# Side-chain replacements in a nanobody modelled against ribosome-binding factor A

The starting design was a 122-residue nanobody (VHH) placed against ribosome-binding factor A from Candidatus Falkowbacteria, whose sequence here may represent one domain of the protein. All structures and binding effects described below were inferred by computation, and none was observed experimentally.

Target sequence: MSRRIEQVNEMLRKEIALIIERELELPGVMVTVVKVDCARELDSARVWVSVLPDNQTGSALRRLRRQQGSIRYLLAKKVLLRRMPQLIFVFDDTEKRAAEVESISHDLTPA

Starting design: QVQLVESGGGSVQPGESLRLSCQASGRTDDLVSMAWYRQAPGKQRELVARIIPPLGEIYGDSAWGRFTISRDNTRNTVYLQMTSLNVEDTAVYYCNGRTTLYRESSEKDQYWGRGTQVTVSS

Predicted structure:
Amino acid sequence: MSRRIEQVNEMLRKEIALIIERELELPGVMVTVVKVDCARELDSARVWVSVLPDNQTGSALRRLRRQQGSIRYLLAKKVLLRRMPQLIFVFDDTEKRAAEVESISHDLTPA
Amino acid sequence: QVQLVESGGGSVQPGESLRLSCQASGRTDDLVSMAWYRQAPGKQRELVARIIPPLGEIYGDSAWGRFTISRDNTRNTVYLQMTSLNVEDTAVYYCNGRTTLYRESSEKDQYWGRGTQVTVSS
């Protein structure tokens, strides 16, 4: 049961990443889709992204949000779901948190 | 690796109801959806209904308002409840199982039953 929504999350993560790379290429900006968190009712999905350079995050999110309809259209042609969720693009600071974990790891468990 | 066996077909008069059953056996944990398709003589096979637990159901145009797909998790069984049957519903009804959520799939990603005949005649 929860395994099915996890499968949807990973499928959407992969396919959204491909669409962004191939259809929405953003010059001077690298967008990474970190994870997708889709609601069980399929009404919405949070799409966590990270953006490099960091100072382009706001601009990149605005561009992604403007293209939500196009992204959902391309997804619907490829995946079999009862309905295609609305995509809510959110900033992920995993790179910042990963750097903090690496610093702590270095102090506690020297390689 | 998955076997699908349909039952419950038969002959009925217009306006009557019928319930089809599809029993899945084998590696049923690999299935992500189950569906009913039908093929009338001289026509292409068409989707009747699909269930993607727990994400819901999809109904084909021929089924809307009259047919209901459901599942019994404890028995690996999927049902098609058909009501208000008419002569255009006469077809062989096939159970389908899929191991992927992608629309495009190879034959190794799908399993088919042998079908059960439904005949609606006055």
């Amino acid at each position: 049961m929860s395994r099915r929504i996890e499968q949807v999350n990973e499928m959407l993560r992969k396919e959204i990443a491909l669409i962004i790379e191939r259809e929405l290429e953003l010059p001077g900006v690298m967008v990474t889709v970190v994870k997708v968190d889709c609601a069980r009712e399929l009404d919405s999905a949070r799409v966590w992204v990270s953006v490099l350079p960091d100072n382009q995050t706001g601009s990149a999110l605005r561009r992604l949000r403007r293209q939500q309809g196009s992204i959902r259209y391309l997804l619907a042609k490829k995946v079999l779901l009862r309905r295609m969720p609305q995509l809510i693009f959110v900033f992920d600071d995993t790179e910042k948190r990963a750097a903090e974990v690496e610093s702590i790891s270095h102090d506690l468990t020297p390689a | 690796q998955v076997q699908l066996v349909e039952s419950g077909g038969g002959s009925v008069q217009p306006g009557e109801s019928l319930r089809l059953s599809c029993q899945a056996s084998g590696r049923t944990d690999d299935l992500v959806s189950m569906a009913w398709y039908r093929q009338a003589p001289g026509k292409q096979r068409e989707l009747v209904a699909r269930i993607i637990p727990p994400l819901g159901e999809i109904y084909g145009d021929s089924a809307w308002g009259r047919f209901t797909i459901s599942r019994d998790n404890t028995r690996n069984t999927v049902y098609l409840q058909m009501t208000s049957l008419n002569v255009e519903d006469t077809a062989v009804y096939y159970c389908n199982g899929r191991t992927t959520l992608y629309r495009e799939s190879s034959e190794k990603d799908q399993y088919w039953g042998r079908g059960t005949q439904v005949t609606v005649s006055s």

Residues were numbered sequentially along each chain, without an antibody numbering scheme. All three binding loops (CDRs) met the target. In CDR1, Leu31 and Val32 lay at target Arg4, in a helix near the N terminus. CDR2 spanned that region and a target loop carrying Leu80, Leu81 and Arg82. In CDR3, Leu101, Tyr102 and Arg103 ran alongside target residues 78 to 80 and reached the helical Met11 and Glu15.

Each design carried one replacement and was compared with the template, meaning the best design up to that point.

## Ile52 to Trp

Replacing Ile52 with Trp in CDR2 was predicted to be beneficial. Ile had touched only target Leu80, whereas Trp lay against Leu80, Leu81 and Arg82 and hydrogen-bonded to the Leu80 backbone. Binder Leu101 also gained contact with target Val8. The broad indole ring probably covered this loop more fully than a short branched side chain could. This design became the template.

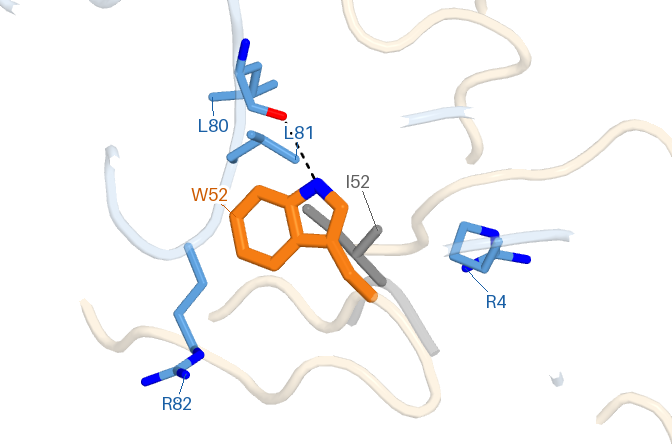
Ile52 to Trp beside target Leu80, Leu81 and Arg82, with the old side chain in gray, the new one in orange and target residues in blue. In every panel, a dashed line is a polar contact in that particular model; a bond that most other predictions lack is treated as absent in the text.

## Leu55 to Tyr

With Leu55 changed to Tyr in CDR2, the design ranked far worse. Leu had rested against target Arg4, Ile5 and Leu42, with a backbone hydrogen bond to Arg82. The Tyr design could not be placed reliably, so its contacts offered no explanation, although a long, rigid ring may have been hard to accommodate. Leu55 was retained.

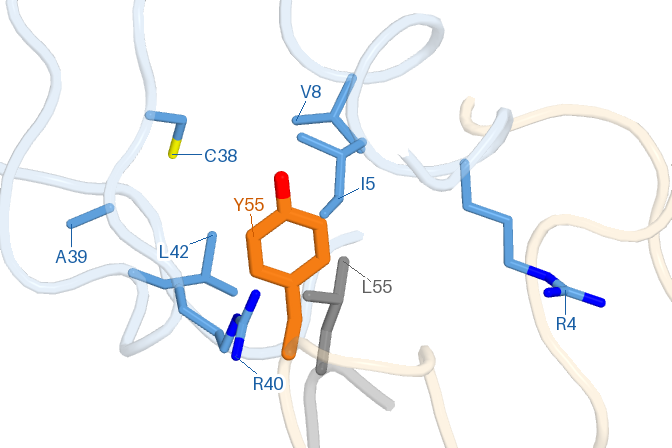
Leu55 to Tyr, shown with target Arg4, Ile5, Val8, Arg40 and Leu42.

## Tyr102 to Val

The modelled interaction got weaker when Tyr102 in CDR3 became Val. Tyr had contacted target Met11 and Glu15 and hydrogen-bonded to the latter, while Val reached only Met11. Binder Val32 and Pro53 also lost their backbone hydrogen bonds to target Arg4. Val was probably too short to span this part of the helix, and the template was unchanged.

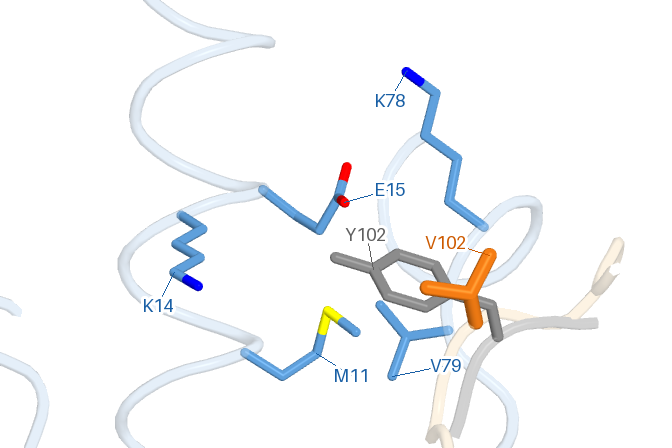
Tyr102 to Val, shown with target Met11, Glu15, Lys78 and Val79.

## Arg103 to Gly

Arg103 to Gly, also in CDR3, was predicted to be strongly deleterious. Arg had hydrogen-bonded to the backbone of target Ala76 and Val79 and lain along Lys78, Val79 and Leu80. Gly kept only the bond between its own backbone and that of Lys78. Lost packing, lost hydrogen bonds or greater loop flexibility could each have contributed, and this design did not separate them. Arg103 stayed.

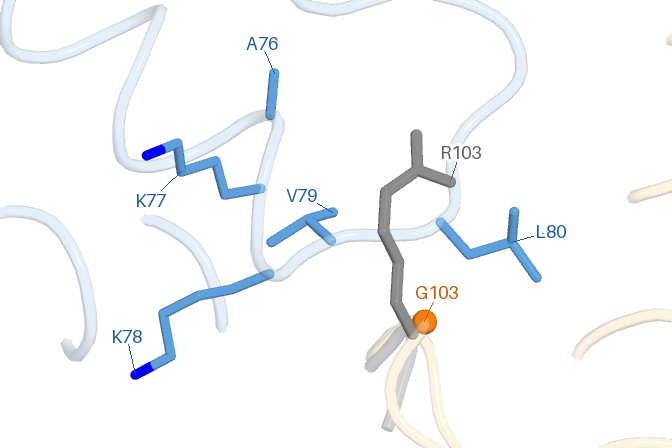
Arg103 to Gly beside target residues Ala76 through Leu80.

## Leu101 to Trp

Changing Leu101 to Trp in CDR3 made the modelled interaction much stronger. Leu had touched target Val8 and Met11. Trp kept these contacts and the main-chain hydrogen bond with target Leu80, and extended to Arg4, Gln7 and Leu81. The larger ring apparently filled a partly nonpolar space between the helix and the loop.

Binder Tyr102 also gained contact with target Val79. The backbone bonds from binder Val32 and Pro53 to target Arg4 disappeared, suggesting that a good rank did not depend on them. This design, carrying Trp52 and Trp101, became the template.

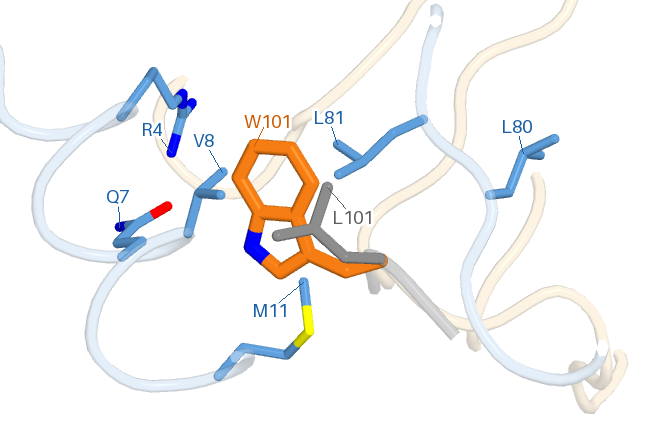
Leu101 to Trp among target Arg4, Gln7, Val8, Met11, Leu80 and Leu81.

## Leu55 to Tyr alongside Trp101

Repeated in the new template, Leu55 to Tyr again ranked far worse. Leu had contacted target Arg4 and Ile5 and made the backbone bond to Arg82. Tyr instead touched Ile5, Val8, Arg40 and Leu42 and hydrogen-bonded to the Ile5 backbone. Binder Trp101 gained a hydrogen bond to target Gln7, but binder Pro54 lost contact with target Arg4.

The new contacts seemed to come at the cost of the original seating of CDR2 against target Arg4 and Arg82. Leu55 was kept.

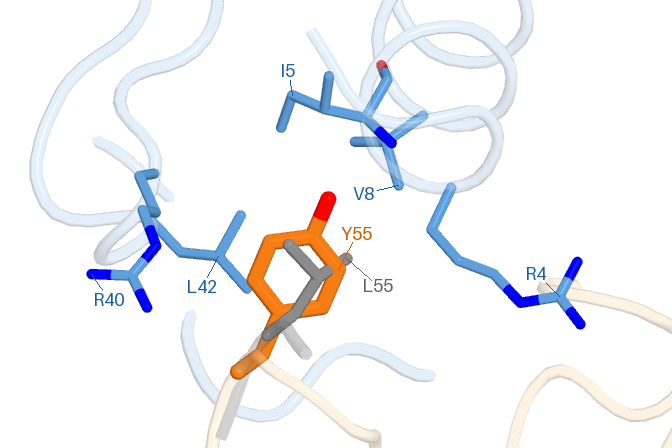
Leu55 to Tyr in the Trp101 template, shown with target Arg4, Ile5, Val8, Arg40 and Leu42.

## Tyr102 to Phe

The replacement of Tyr102 with Phe was predicted to be neutral. Phe preserved the contacts with target Met11, Glu15, Lys78 and Val79, but had no hydroxyl to bond with Glu15. Binder Pro54 picked up a contact with target Met1. The hydrogen bond therefore appeared to add little, as is common for polar groups that can bond to water instead. The template kept Tyr.

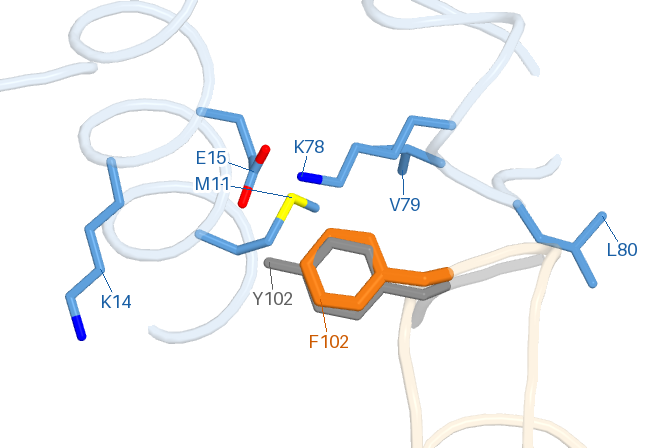
Tyr102 to Phe, shown with target Met11, Glu15, Lys78 and Val79.

## Tyr102 to Leu

A design with Tyr102 changed to Leu ranked about level with the template. Leu touched target Glu15 and Val79 but gave up Met11, Lys78 and the hydrogen bond, and binder Leu55 lost contact with target Arg4 and Ile5. These losses did not account for the unchanged rank. An aromatic ring was apparently unnecessary here, and reaching Glu15, which Val had not done in the earlier template, may have mattered more. Leu was not adopted.

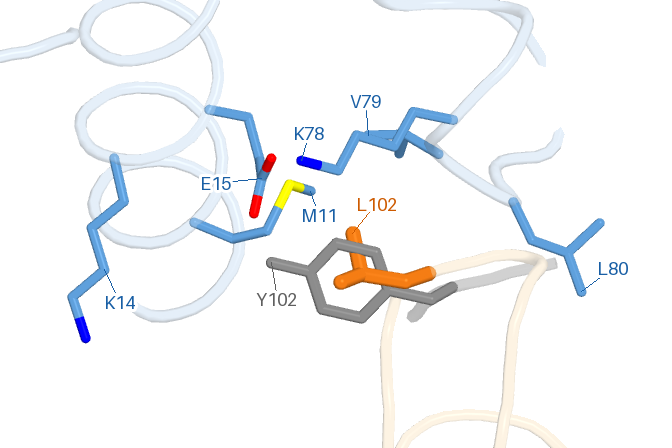
Tyr102 to Leu, shown with target Met11, Glu15, Lys78 and Val79.

## Val32 to Glu

Val32 to Glu in CDR1 left the modelled interaction much weaker. Val had only grazed target Arg4 and Gln7. Glu formed a salt bridge with Arg4, while binder Trp101 lost its contact with target Gln7. The charge pair may not have repaid the cost of stripping water from a carboxylate, or it may have disturbed the fit of Trp101. The contacts alone did not explain so large a decline, and Val32 remained.

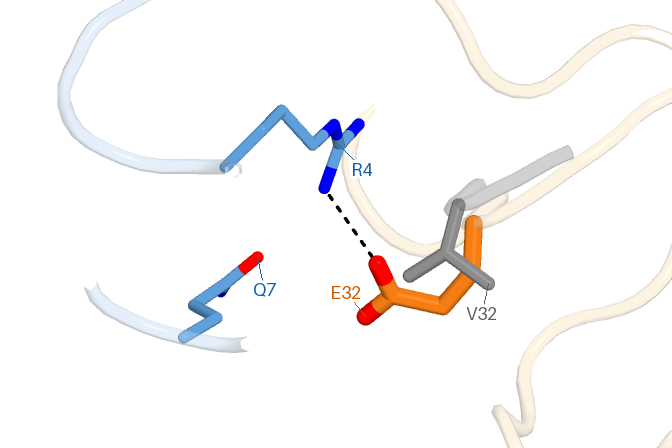
Val32 to Glu beside target Arg4 and Gln7.

## Tyr102 to Trp

Exchanging Tyr102 for Trp was predicted to be deleterious. Trp touched the same target residues as Tyr but made no hydrogen bond to Glu15, a loss that Phe had tolerated. Elsewhere, binder Leu55 lost target Ile5 and binder Trp101 lost target Gln7, although binder Pro54 gained target Met1. The extra bulk may have shifted the binder without covering any further residue at this site. The design was set aside.

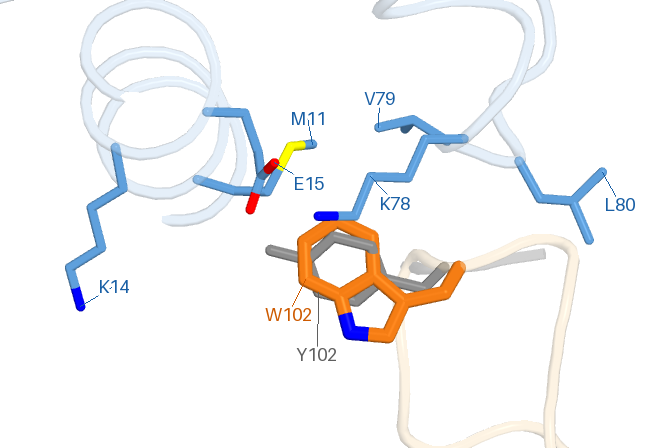
Tyr102 to Trp, shown with target Met11, Glu15, Lys78 and Val79.

## Leu55 to Glu

The design carrying Leu55 to Glu ranked far below the template. Contact with target Ile5 and the backbone bond to Arg82 were lost, and Glu only brushed Arg4 and Arg82, forming no salt bridge with either. Binder Pro54 also came away from target Arg4. Despite the nearby positive charges, the site appeared to favor a compact nonpolar side chain, and Leu55 stayed.

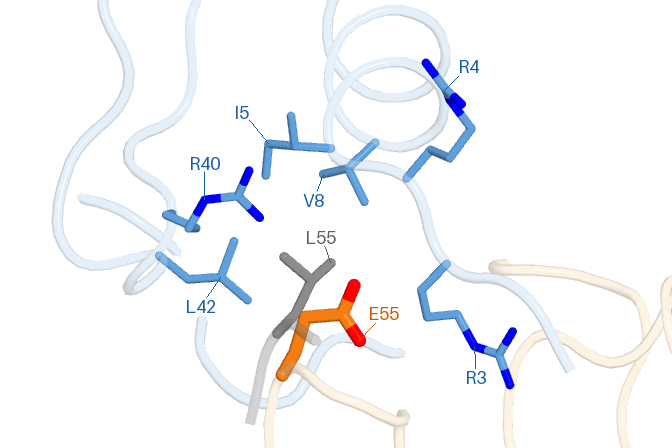
Leu55 to Glu, shown with target Arg4, Ile5, Val8, Arg40 and Leu42.

## Trp52 to Phe

Substituting Phe for Trp52 left the modelled interaction essentially unchanged. Phe still covered target Leu80, Leu81 and Arg82, but could not hydrogen-bond to the Leu80 backbone. Binder Trp101 gained a hydrogen bond to target Gln7. Unless that gain masked a loss, the value of Trp52 lay mainly in its aromatic surface. The template retained Trp.

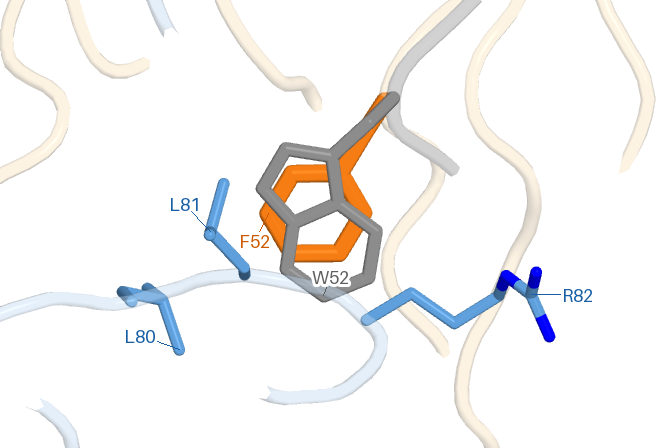
Trp52 to Phe against target Leu80, Leu81 and Arg82.

## Trp101 to Glu

For Trp101 to Glu, the predicted effect was strongly deleterious. Trp had bridged target Arg4, Gln7, Val8, Met11 and Leu81, whereas the Glu design yielded no dependable binding arrangement. A smaller, charged side chain would be expected to suit the nonpolar surface of Val8, Met11 and Leu81 poorly. Trp101 was retained.

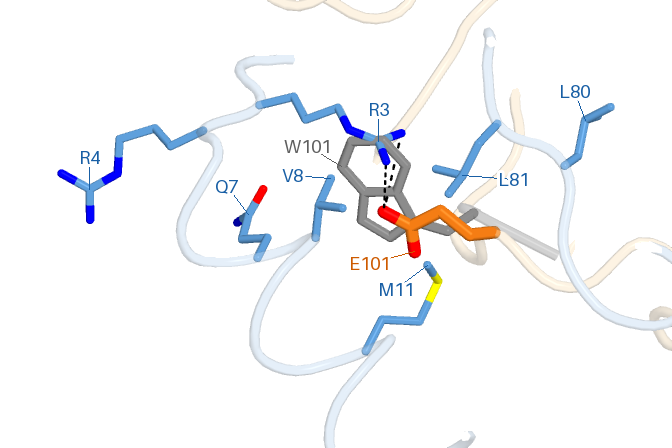
Trp101 to Glu, shown with target Arg4, Gln7, Val8, Met11 and Leu81.

## Asp29 to Ser

Asp29 to Ser in CDR1 ranked about the same as the template. Both residues made a backbone hydrogen bond to target Arg4. Such a bond need not depend on the side chain, which probably explained why the negative charge was dispensable. The replacement was not carried forward.

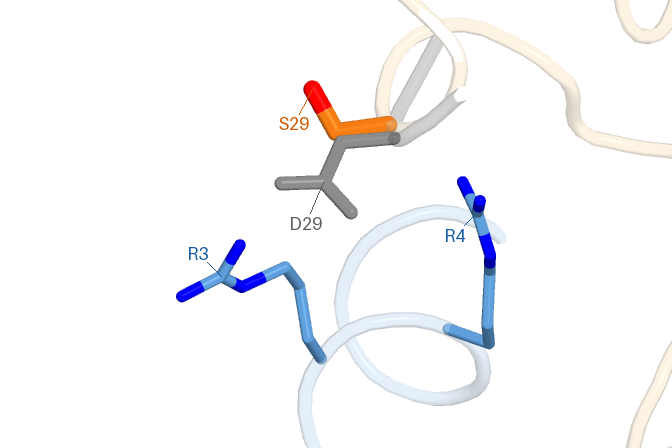
Asp29 to Ser near target Arg3 and Arg4.

## Leu55 to Asp

When Leu55 became Asp, the design ranked much worse. No trustworthy placement emerged to compare with the Leu contacts at target Arg4, Ile5 and Arg82. Asp is close to Leu in shape but charged, so the result suggested, as Glu had, that this site needed nonpolar character. The template was unchanged.

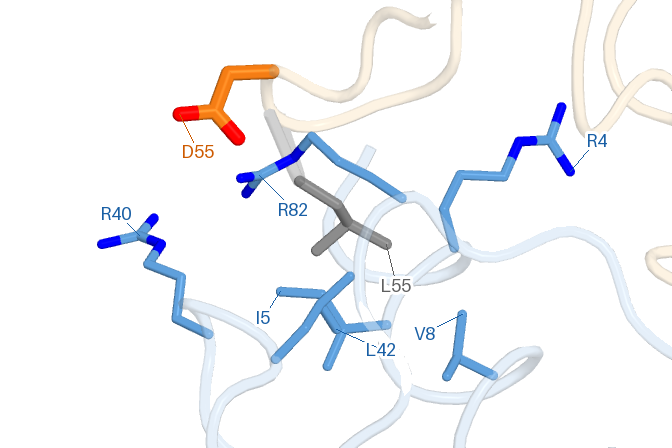
Leu55 to Asp, shown with target Arg4, Ile5, Leu42 and Arg82.

## Arg103 to Leu

Replacing Arg103 with Leu was predicted to be neutral. Leu lost the hydrogen bonds to the backbone of target Ala76 and Val79. It kept the main-chain bond with Lys78 and the contacts with Lys78, Val79 and Leu80, and added Lys77. Together with the Gly result, this implied that the position needed a side chain lying along the target, but not a positive charge. Arg103 remained in the template.

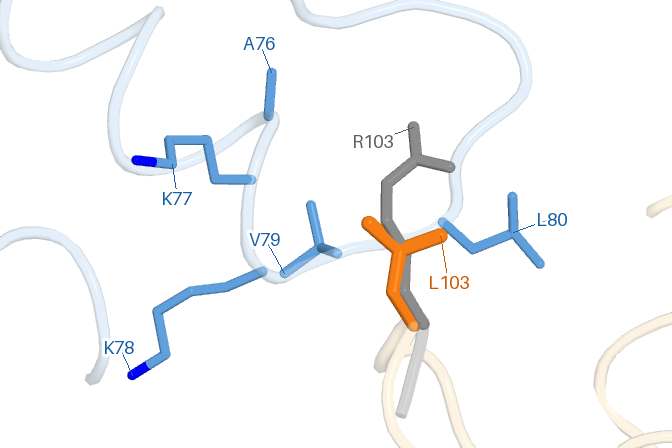
Arg103 to Leu beside target residues Ala76 through Leu80.

## Trp52 to Ile

Reverting Trp52 to Ile made the modelled interaction much weaker. Ile touched only target Leu81, losing Leu80, Arg82 and the hydrogen bond. Binder Leu55 also lost target Arg4 and Ile5, while binder Pro54 gained target Met1. Since Phe had been tolerated, the likely cause was the loss of a broad ring against the loop. Trp52 was kept.

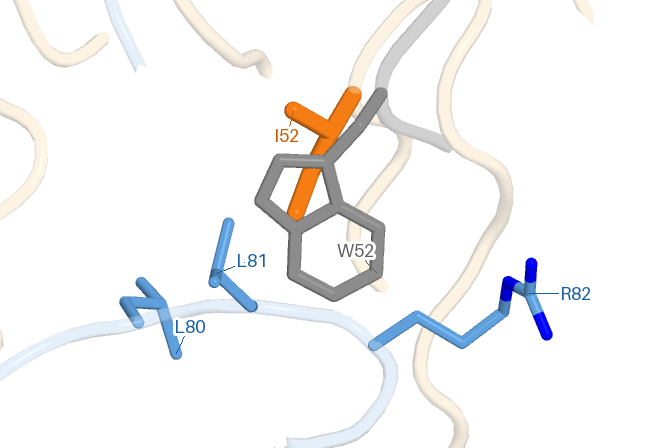
Trp52 to Ile against target Leu80, Leu81 and Arg82.

## The resulting design

The best design overall carried Ile52 to Trp and Leu101 to Trp. It ranked far better than the starting design, and its interface was predicted with confidence.

Final design: QVQLVESGGGSVQPGESLRLSCQASGRTDDLVSMAWYRQAPGKQRELVARIWPPLGEIYGDSAWGRFTISRDNTRNTVYLQMTSLNVEDTAVYYCNGRTTWYRESSEKDQYWGRGTQVTVSS

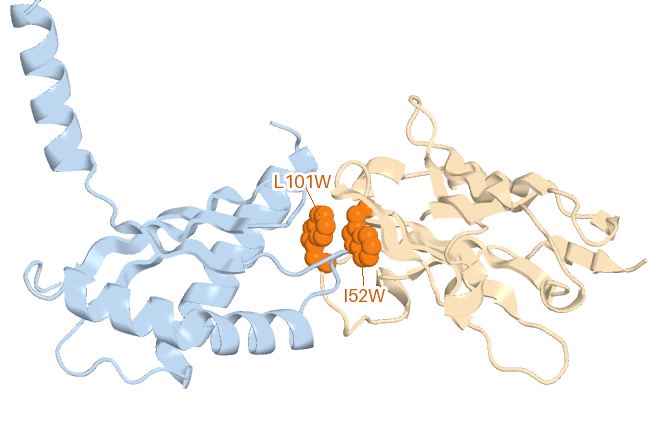
The whole final complex, with the target in pale blue, the binder in pale orange and the side chains that differ from the start as orange spheres.

## What the predictions favor against this target

The predictions favored large aromatic side chains at two binder positions: Trp at 101, between the target's N-terminal helix and Leu81, and Trp or Phe at 52, across target Leu80 to Arg82. Main-chain hydrogen bonds from binder residues 101 and 103 to target Leu80 and Lys78 accompanied this packing.

The other binder positions called for a closer match in size. Position 55 favored Leu over every alternative tried. Position 102 accepted Tyr, Phe or Leu, but fared worse with the smaller Val or the larger Trp. Position 103 accepted Arg or Leu along target residues 78 to 80, and position 29 accepted Asp or Ser.

The replacements to avoid, according to the predictions, were Gly at 103, Ile at 52, Tyr at 55, and acidic residues at 32, 55 or 101, despite the target's nearby arginines. Overall, well-fitted nonpolar surface appeared to matter more than side-chain hydrogen bonds or charge pairing.